User: The target is vertebrate nuclear transport factor 2: MGDKPIWEQIGSSFIQHYYQLFDNDRTQLGAIYIDASCLTWEGQQFQGKAAIVEKLSSLPFQKIQHSITAQDHQPTPDSCIISMVADEDPIMGFHQMFLLKNINDAWVCTNDMFRLALHNFG

The starting binder is a nanobody: EVQLQASGGGLVQPGGSLRLSCAASGITLSRASTSWYRQAPGKQREVVATIFDDGTTSYQDSVEGRFTISRDMAKNTVYLQMNSLKPEDTAVYFCNALDQRGIFRTYWGQGTQVTVSS

A model of the two together, with the target as the first chain:
Amino acid sequence: MGDKPIWEQIGSSFIQHYYQLFDNDRTQLGAIYIDASCLTWEGQQFQGKAAIVEKLSSLPFQKIQHSITAQDHQPTPDSCIISMVADEDPIMGFHQMFLLKNINDAWVCTNDMFRLALHNFG
Amino acid sequence: EVQLQASGGGLVQPGGSLRLSCAASGITLSRASTSWYRQAPGKQREVVATIFDDGTTSYQDSVEGRFTISRDMAKNTVYLQMNSLKPEDTAVYFCNALDQRGIFRTYWGQGTQVTVSS
């Protein structure tokens, strides 16, 4: 355990593991989503573990190394964790938000929103 | 200490079958997602099959219908039944477990060699 609050430790370990899987073994992302999960990817919604993993596995990324430049984590009043990520890559910069919930003594992602951060002129 | 022990590899002719076992100590596999990965010489490691903590499964397209992942909760062991083996299945096979209780952690077993050749 570190000196950080437990929700920061859980959130940061999730982020590290998530992008490791995203970059290398996307089919394994099914471990973190459930049937109730929702992904919004650039405004398009995908409902449930199967649809989310299918969408993420179909993305046409070549050898992308995610370089996370900032993370923020908050506990919610109902004991979930909000985790937000920023990648300031000038070509593939993005923001992503995760809601983590403890279900059946395991942390899973119930909500996931992704947006590219490029060329935002208004 | 968490340990994953993979076993059951060997030399087999094309069309044959093998059953790999991954026995765990220090972690309860019924509360973790467990995967089999493989790595052929000169290639990157790739996921082959996963059994999630809720018992659902996922397979790589090239092995679906030929391989079956299962678990025995009483023995704390996950299996990979490999049927209709092809030379392309030749690789070192590894088991991996993801623990999502508290801080996210992954554990790897030692590899077991599978060789498919005539």

Where do they meet?

Reply: All structures and outcomes here are computed predictions, not assay results. Numbering runs sequentially along each chain, without an antibody scheme.

The nanobody's CDR3 lies against target helix residues Gln9, Ser13, Phe14 and His17, strand residue Trp107 and loop residue Asp105. Its CDR2 meets target helix residues Gln28, Gly30, Ala31 and Lys49, while CDR1 and the framework add contacts to Asp105 and Gln28. Each step mutates the template, the best binder so far, and is compared with it.

User: Evaluate the effect of Ser58Tyr on affinity.

Reply: Predicted affinity increases. In CDR2, Ser58 has no steady target contact, whereas Tyr58 packs against target Thr27, probably because the larger ring spans a gap serine cannot. Binder Thr50 also gains packing on target Gln28, and binder Arg101 a salt bridge to target Asp105. Tyr58 joins the template.

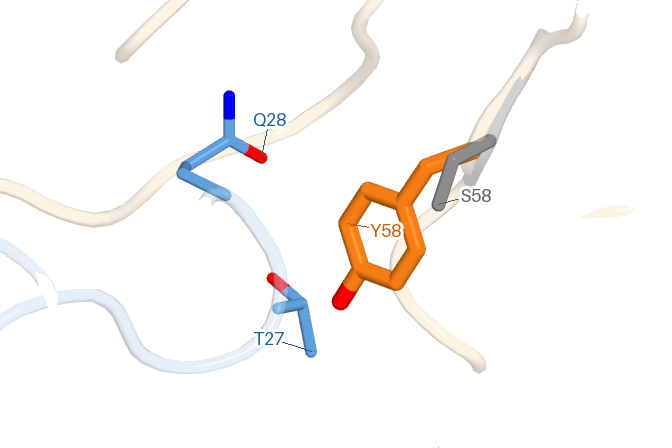
Ser58Tyr near target Thr27 and Gln28, with the old side chain gray, the new one orange and target residues blue. The close-ups each come from a single predicted structure, whose polar contacts are dashed; the text goes by what most predictions agree on, which may be fewer bonds.

User: Does Phe52Tyr with Asp54Asn weaken or strengthen the grip?

Reply: It is predicted to weaken it greatly, leaving no reliable binding pose. In the template's CDR2, Phe52 rests on target Gln28, Gly30 and Ala31, and Asp54 forms a salt bridge with target Lys49. The added hydroxyl may fit that surface poorly, and asparagine lacks the bridge's charge. Either could be responsible.

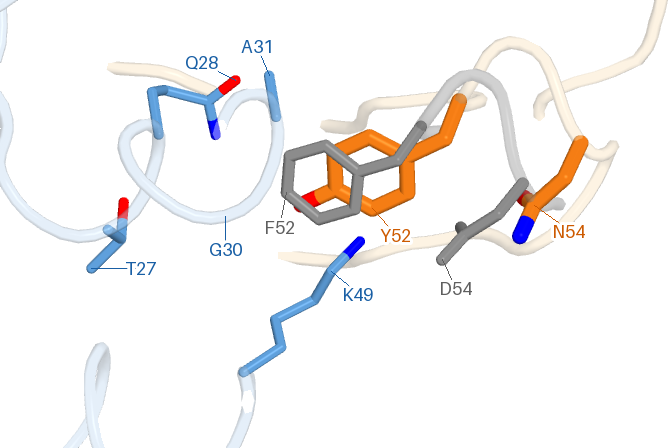
Phe52Tyr and Asp54Asn near target Gln28, Gly30, Ala31 and Lys49.

User: Verdict on Asp54Ile, Leu98Phe and Arg101Tyr?

Reply: Strongly detrimental in the prediction, with no dependable pose. The mutations remove the charges that pair binder Asp54 with target Lys49 and binder Arg101 with target Asp105, and enlarge CDR3's Leu98 where it touches target His17. Lost charge pairing is a plausible cause, but untested alone.

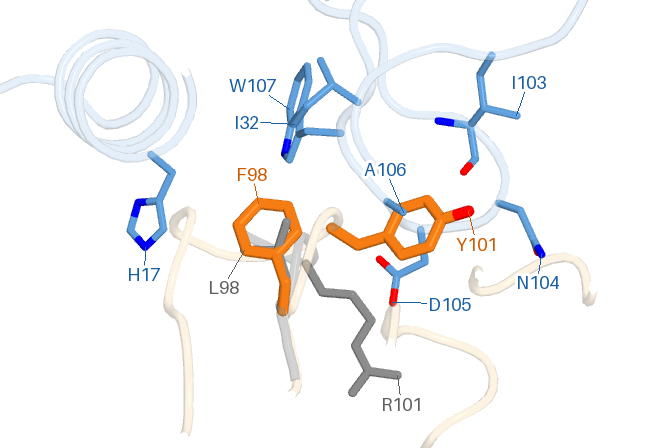
Leu98Phe and Arg101Tyr overlaid on the template's pose, near target His17 and Asp105.

User: How does Phe52Asp alone affect affinity?

Reply: Predicted affinity falls sharply, and the binder's placement becomes uncertain. Target Gly30 and Ala31 offer backbone and a methyl group, a shallow surface suited to a flat ring. Aspartate probably covers too little of it and brings a charge that is costly to bury.

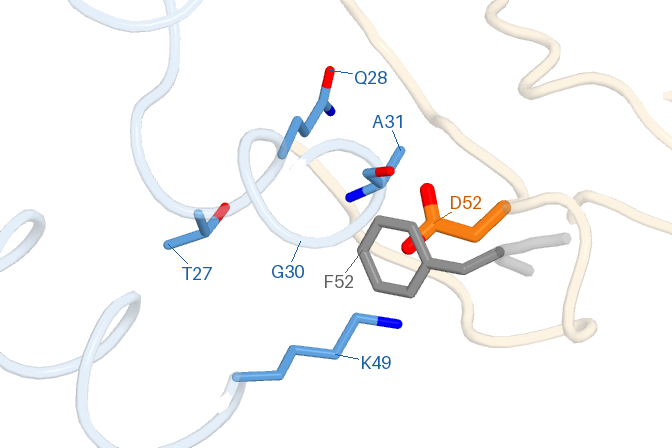
Phe52Asp beside target Gln28, Gly30 and Ala31.

User: Do Tyr58Ser and Gly102Val loosen or tighten the hold?

Reply: They loosen it greatly in the model, which finds no convincing pose. Ser58 undoes the earlier gain at target Thr27. CDR3's Gly102 only grazes target Ile10 and Trp107, but valine could crowd them or restrict the loop's bend. That remains an inference, since both positions change together.

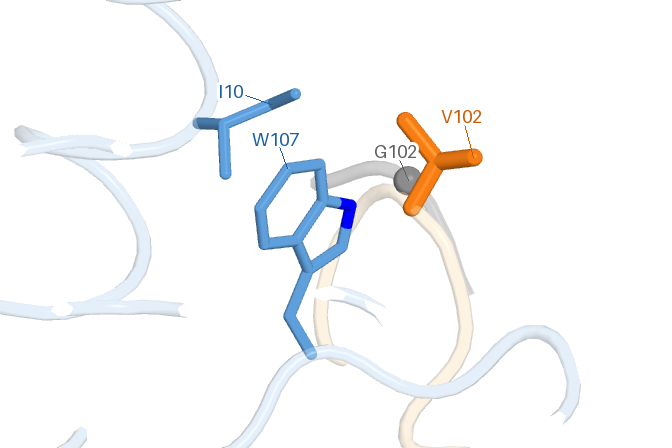
Gly102Val beside target Ile10 and Trp107.

User: Your verdict on Ser33Phe, Thr50Asn and Thr106Leu?

Reply: Predicted to be very harmful, with no trustworthy pose. In the template, binder Thr50 and Thr106 hydrogen-bond to target Gln28 and His17, respectively, and CDR1's Ser33 brushes target Ala31. Leucine cannot make that side-chain bond, asparagine changes the geometry, and phenylalanine may be too bulky. Their effects cannot be separated.

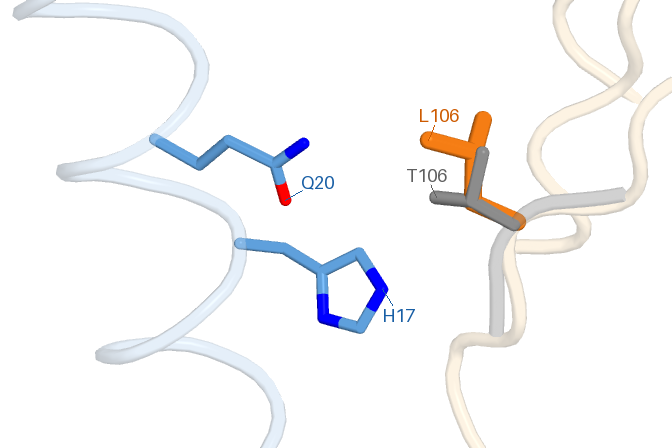
Thr106Leu overlaid on the template's pose, near target His17 and Gln20.

User: Evaluate Phe52Pro, Phe104Arg and Thr106Asn.

Reply: Expected affinity drops steeply, and no clear pose emerges. Binder Phe104 normally lies against target Ser13, Phe14, His17 and Trp107, a largely aromatic patch that seems ill suited to arginine's charge. The variant also loses the Phe52 ring and alters the threonine bonded to target His17, so there are several suspects.

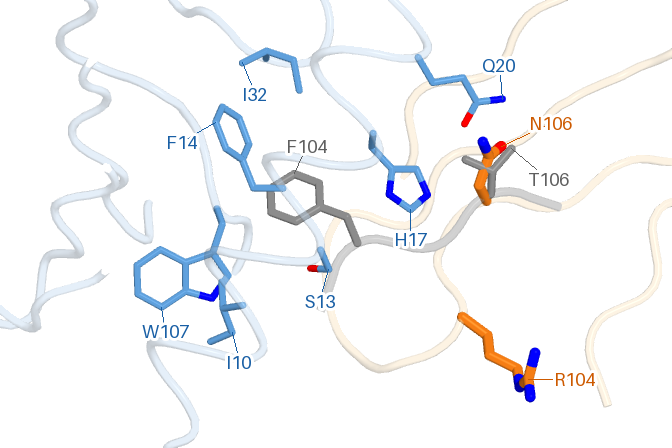
Phe104Arg and Thr106Asn overlaid on the template's pose, near target Phe14, His17 and Trp107.

User: Is the grip weaker or stronger with Asp53Ser, Thr56Tyr and Phe104Trp?

Reply: Stronger, by prediction. Binder Trp104 keeps the backbone hydrogen bond to target Ser13 and, though no longer packed against it, reaches Ile32 and hydrogen-bonds to the backbone of Trp107. A ring carrying a donor plausibly suits this patch. In CDR2, Tyr56 trades threonine's hydrogen bond to target Lys49 for one to Asp35, and packs on both. Binder position 53 skims target Ala106 before and after, and binder Arg31 gains packing on target Asp105. All three enter the template, sharing the credit.

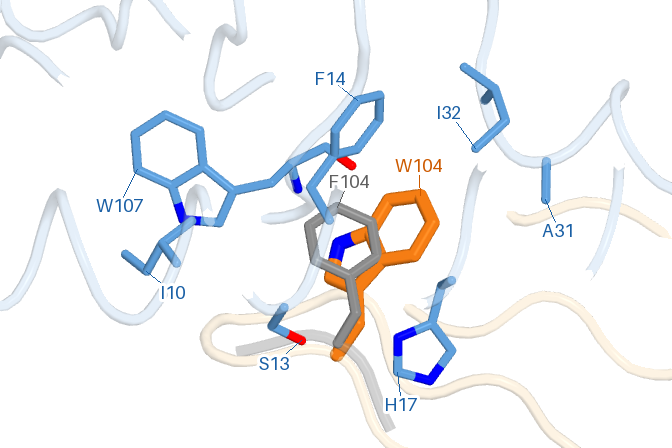
Phe104Trp among target Ser13, Phe14, His17, Ile32 and Trp107.

User: Verdict on Phe52Asp with Trp104Tyr?

Reply: Heavily detrimental, as computed. Asp52 keeps only target Ala31 from phenylalanine's footprint. Tyr104 packs in the aromatic patch but lacks tryptophan's hydrogen bonds and Ile32 contact. Binder Arg31 and Tyr58 also lose their packing on target Asp105 and Thr27. Phe52Asp is the likelier cause, given its earlier effect alone.

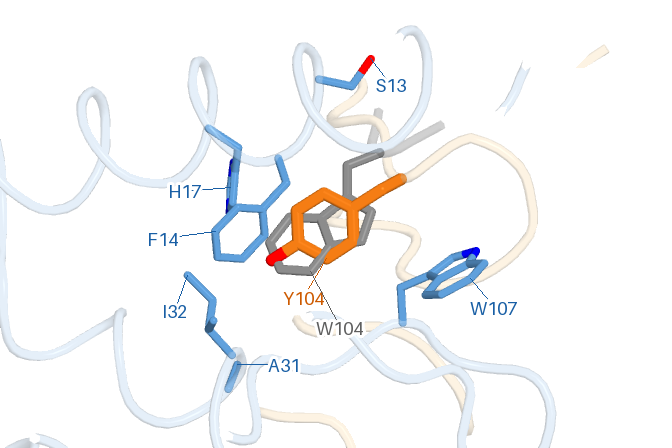
Trp104Tyr among target Phe14, His17, Ile32 and Trp107.

User: What does Phe52Asp by itself do to this template's affinity?

Reply: Predicted affinity decreases greatly. Asp52 gains a salt bridge to target Lys49 and still touches Ala31, but leaves Gln28 and Gly30. Binder Arg31 adds a hydrogen bond to the backbone of target Asn104, and binder Tyr58 reaches target Gly30. These gains apparently cannot repay the loss of the ring.

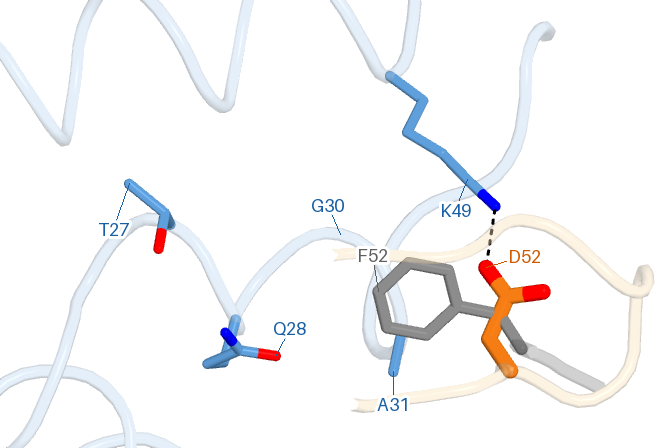
Phe52Asp near target Gln28, Gly30, Ala31 and Lys49.

User: Would Phe52Tyr, Leu98Ile and Ile103Thr weaken or strengthen binding?

Reply: They are predicted to weaken it severely, with no settled pose. Binder Leu98 changes shape against target His17, and binder Ile103 becomes smaller and more polar against target Gln9. Tyr52 again accompanies a large loss, but again with other mutations, so its hydroxyl is only a suspect.

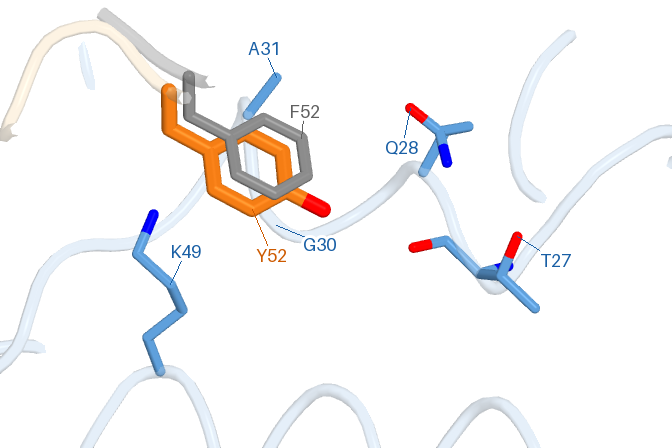
Phe52Tyr beside target Gln28, Gly30 and Ala31.

User: And the verdict on Tyr56Thr with Trp104Tyr?

Reply: Beneficial, in the prediction. Thr56 gives up tyrosine's contacts and restores its hydrogen bond to target Lys49. With Phe52 present, Tyr104 keeps tryptophan's packing and its hydrogen bonds to target Ser13 and the Trp107 backbone, and also packs on Ser13. Tyrosine may fit more snugly while still supplying a donor, though neither mutation is isolated. Both are carried forward.

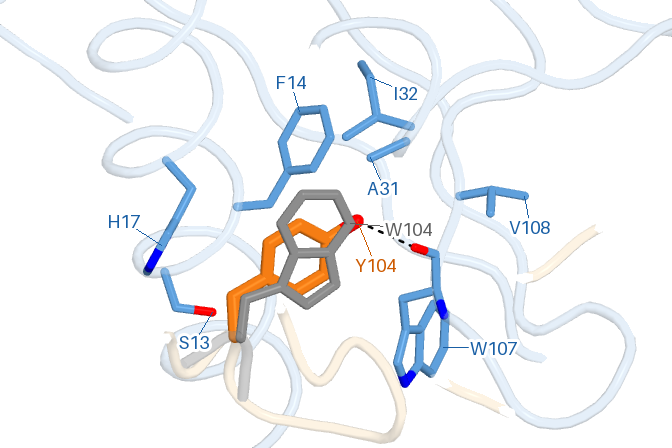
Trp104Tyr among target Ser13, Phe14, His17, Ile32 and Trp107.

User: Assess how Tyr58Ser, Ile103Thr and Tyr104Phe affect affinity.

Reply: Modelled affinity falls a long way, and the pose is unresolved. The binder loses the ring on target Thr27, some nonpolar bulk against Gln9, and the hydroxyl available to the Trp107 backbone. Phe104 works in earlier templates, so the losses may be cumulative.

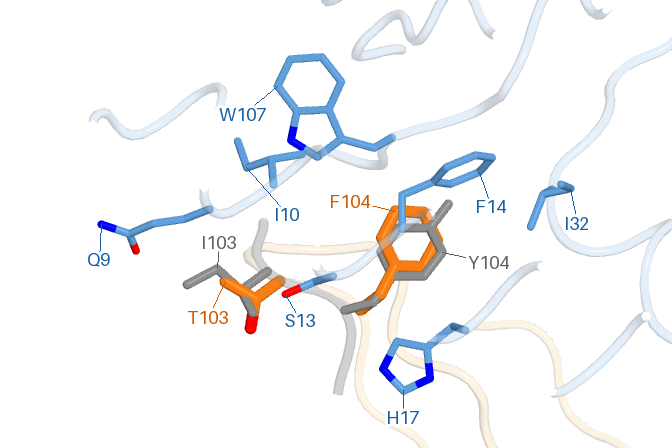
Tyr104Phe and Ile103Thr near target Gln9, Phe14, His17 and Trp107.

User: Is the hold looser or tighter with Phe52Asp, Ile103Thr and Arg105Val?

Reply: Far looser, as predicted, without a credible pose. In the template, binder Arg105 hardly meets target His17, while binder Ile103 rests on target Gln9. Removing the Phe52 ring could explain the result by itself, so little is learned about the other mutations.

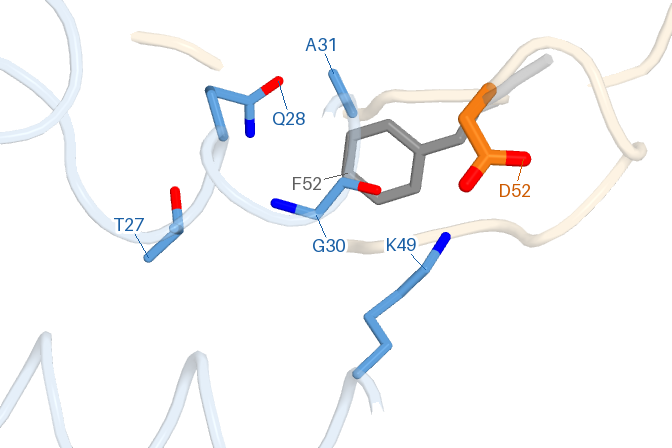
Phe52Asp overlaid on the template's pose, near target Gln28, Gly30 and Ala31.

User: Verdict on Phe52Asp alone, now that the template has Tyr104?

Reply: Strongly detrimental in the model, with no reliable placement. The template's CDR3 contacts apparently cannot make up for removing the ring from target Gln28, Gly30 and Ala31.

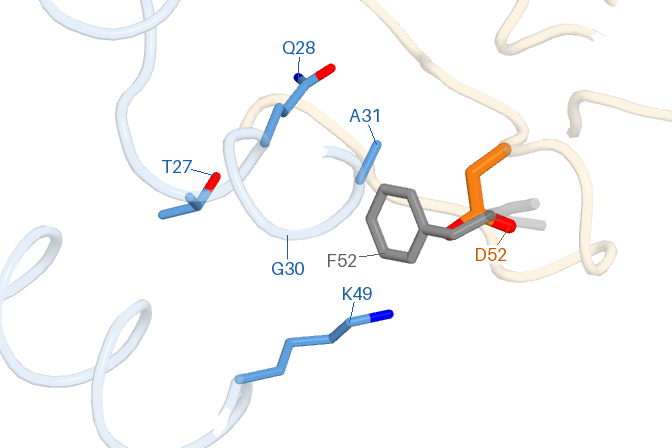
Phe52Asp near target Thr27, Gln28, Gly30 and Ala31.

User: Evaluate Asp54Met, Ile103Trp and Tyr104Phe.

Reply: Predicted affinity decreases greatly, and no firm pose is found. Met54 cannot form the salt bridge with target Lys49, Trp103 may be too large for isoleucine's place against target Gln9, and Phe104 has no hydroxyl for the target Trp107 backbone. Any of these could contribute.

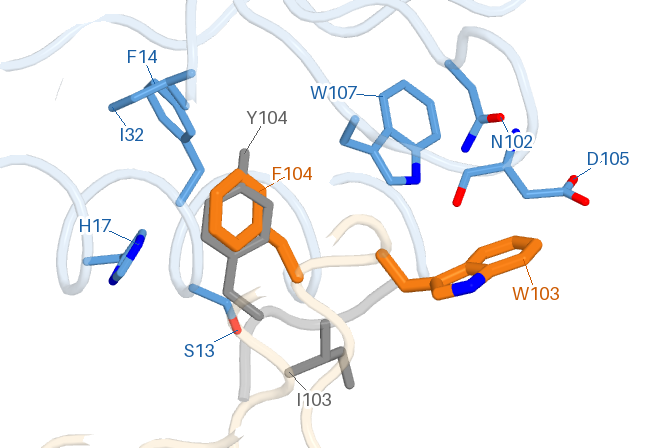
Tyr104Phe and Ile103Trp near target Phe14, His17, Asp105 and Trp107.

User: Do Arg31Thr, Asp99Ala and Tyr104Leu weaken or strengthen the grip?

Reply: They are expected to weaken it greatly, leaving the pose in doubt. In the template, binder Arg31 hydrogen-bonds to the backbone of target Asn104 and packs on Asp105, which threonine may be too short to reach. Leu104 offers the aromatic patch neither ring nor hydroxyl. Binder Asp99 has no steady target contact, so contacts cannot explain any part it plays.

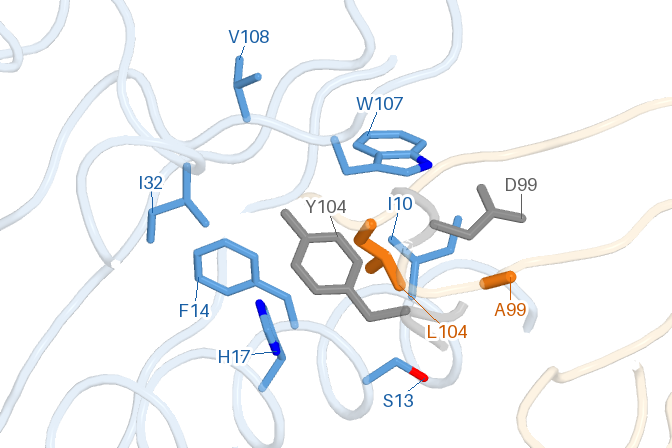
Tyr104Leu and Asp99Ala near target Phe14, His17, Ile32 and Trp107.

User: Which design is best overall?

Reply: The template made by Tyr56Thr with Trp104Tyr: EVQLQASGGGLVQPGGSLRLSCAASGITLSRASTSWYRQAPGKQREVVATIFSDGTTYYQDSVEGRFTISRDMAKNTVYLQMNSLKPEDTAVYFCNALDQRGIYRTYWGQGTQVTVSS

It differs from the start by Asp53Ser, Ser58Tyr and Phe104Tyr. It is predicted to bind far better, with moderate confidence in the modelled interface.

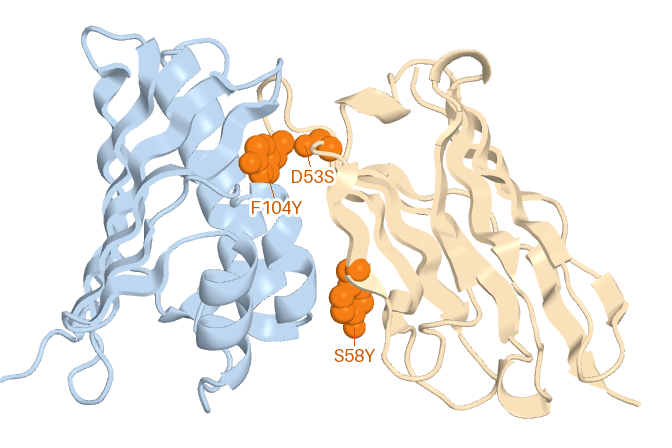
The whole final complex, with the target pale blue, the binder pale orange and side chains that differ from the start as orange spheres.

User: What does this target want from a binder?

Reply: The predictions favor aromatic side chains at binder positions 52, 58 and 104. Phe52 covers target Gln28, Gly30 and Ala31, and Tyr58 reaches Thr27. These have the most direct support, from single mutations. Position 104 appears to suit a ring with a hydrogen-bond donor, tyrosine in the best design, lying among target Ser13, Phe14, His17, Ile32 and Trp107.

Around them, the favored design keeps polar partners: binder Asp54 and Thr56 for target Lys49, Ser35 and Thr50 for target Gln28, Thr106 for target His17, and Arg31 and Arg101 for target Asp105. Binder Gln100 bonds to the backbone of target Ala31 and Trp107, and binder Ile103 packs on target Gln9.

The clearest thing to avoid is aspartate at binder position 52, even when it finds a salt bridge. The predictions also disfavor other replacements of Phe52, removing the charge at 54, replacing Ile103 and putting a nonaromatic residue at 104, though that evidence comes only from combined mutations.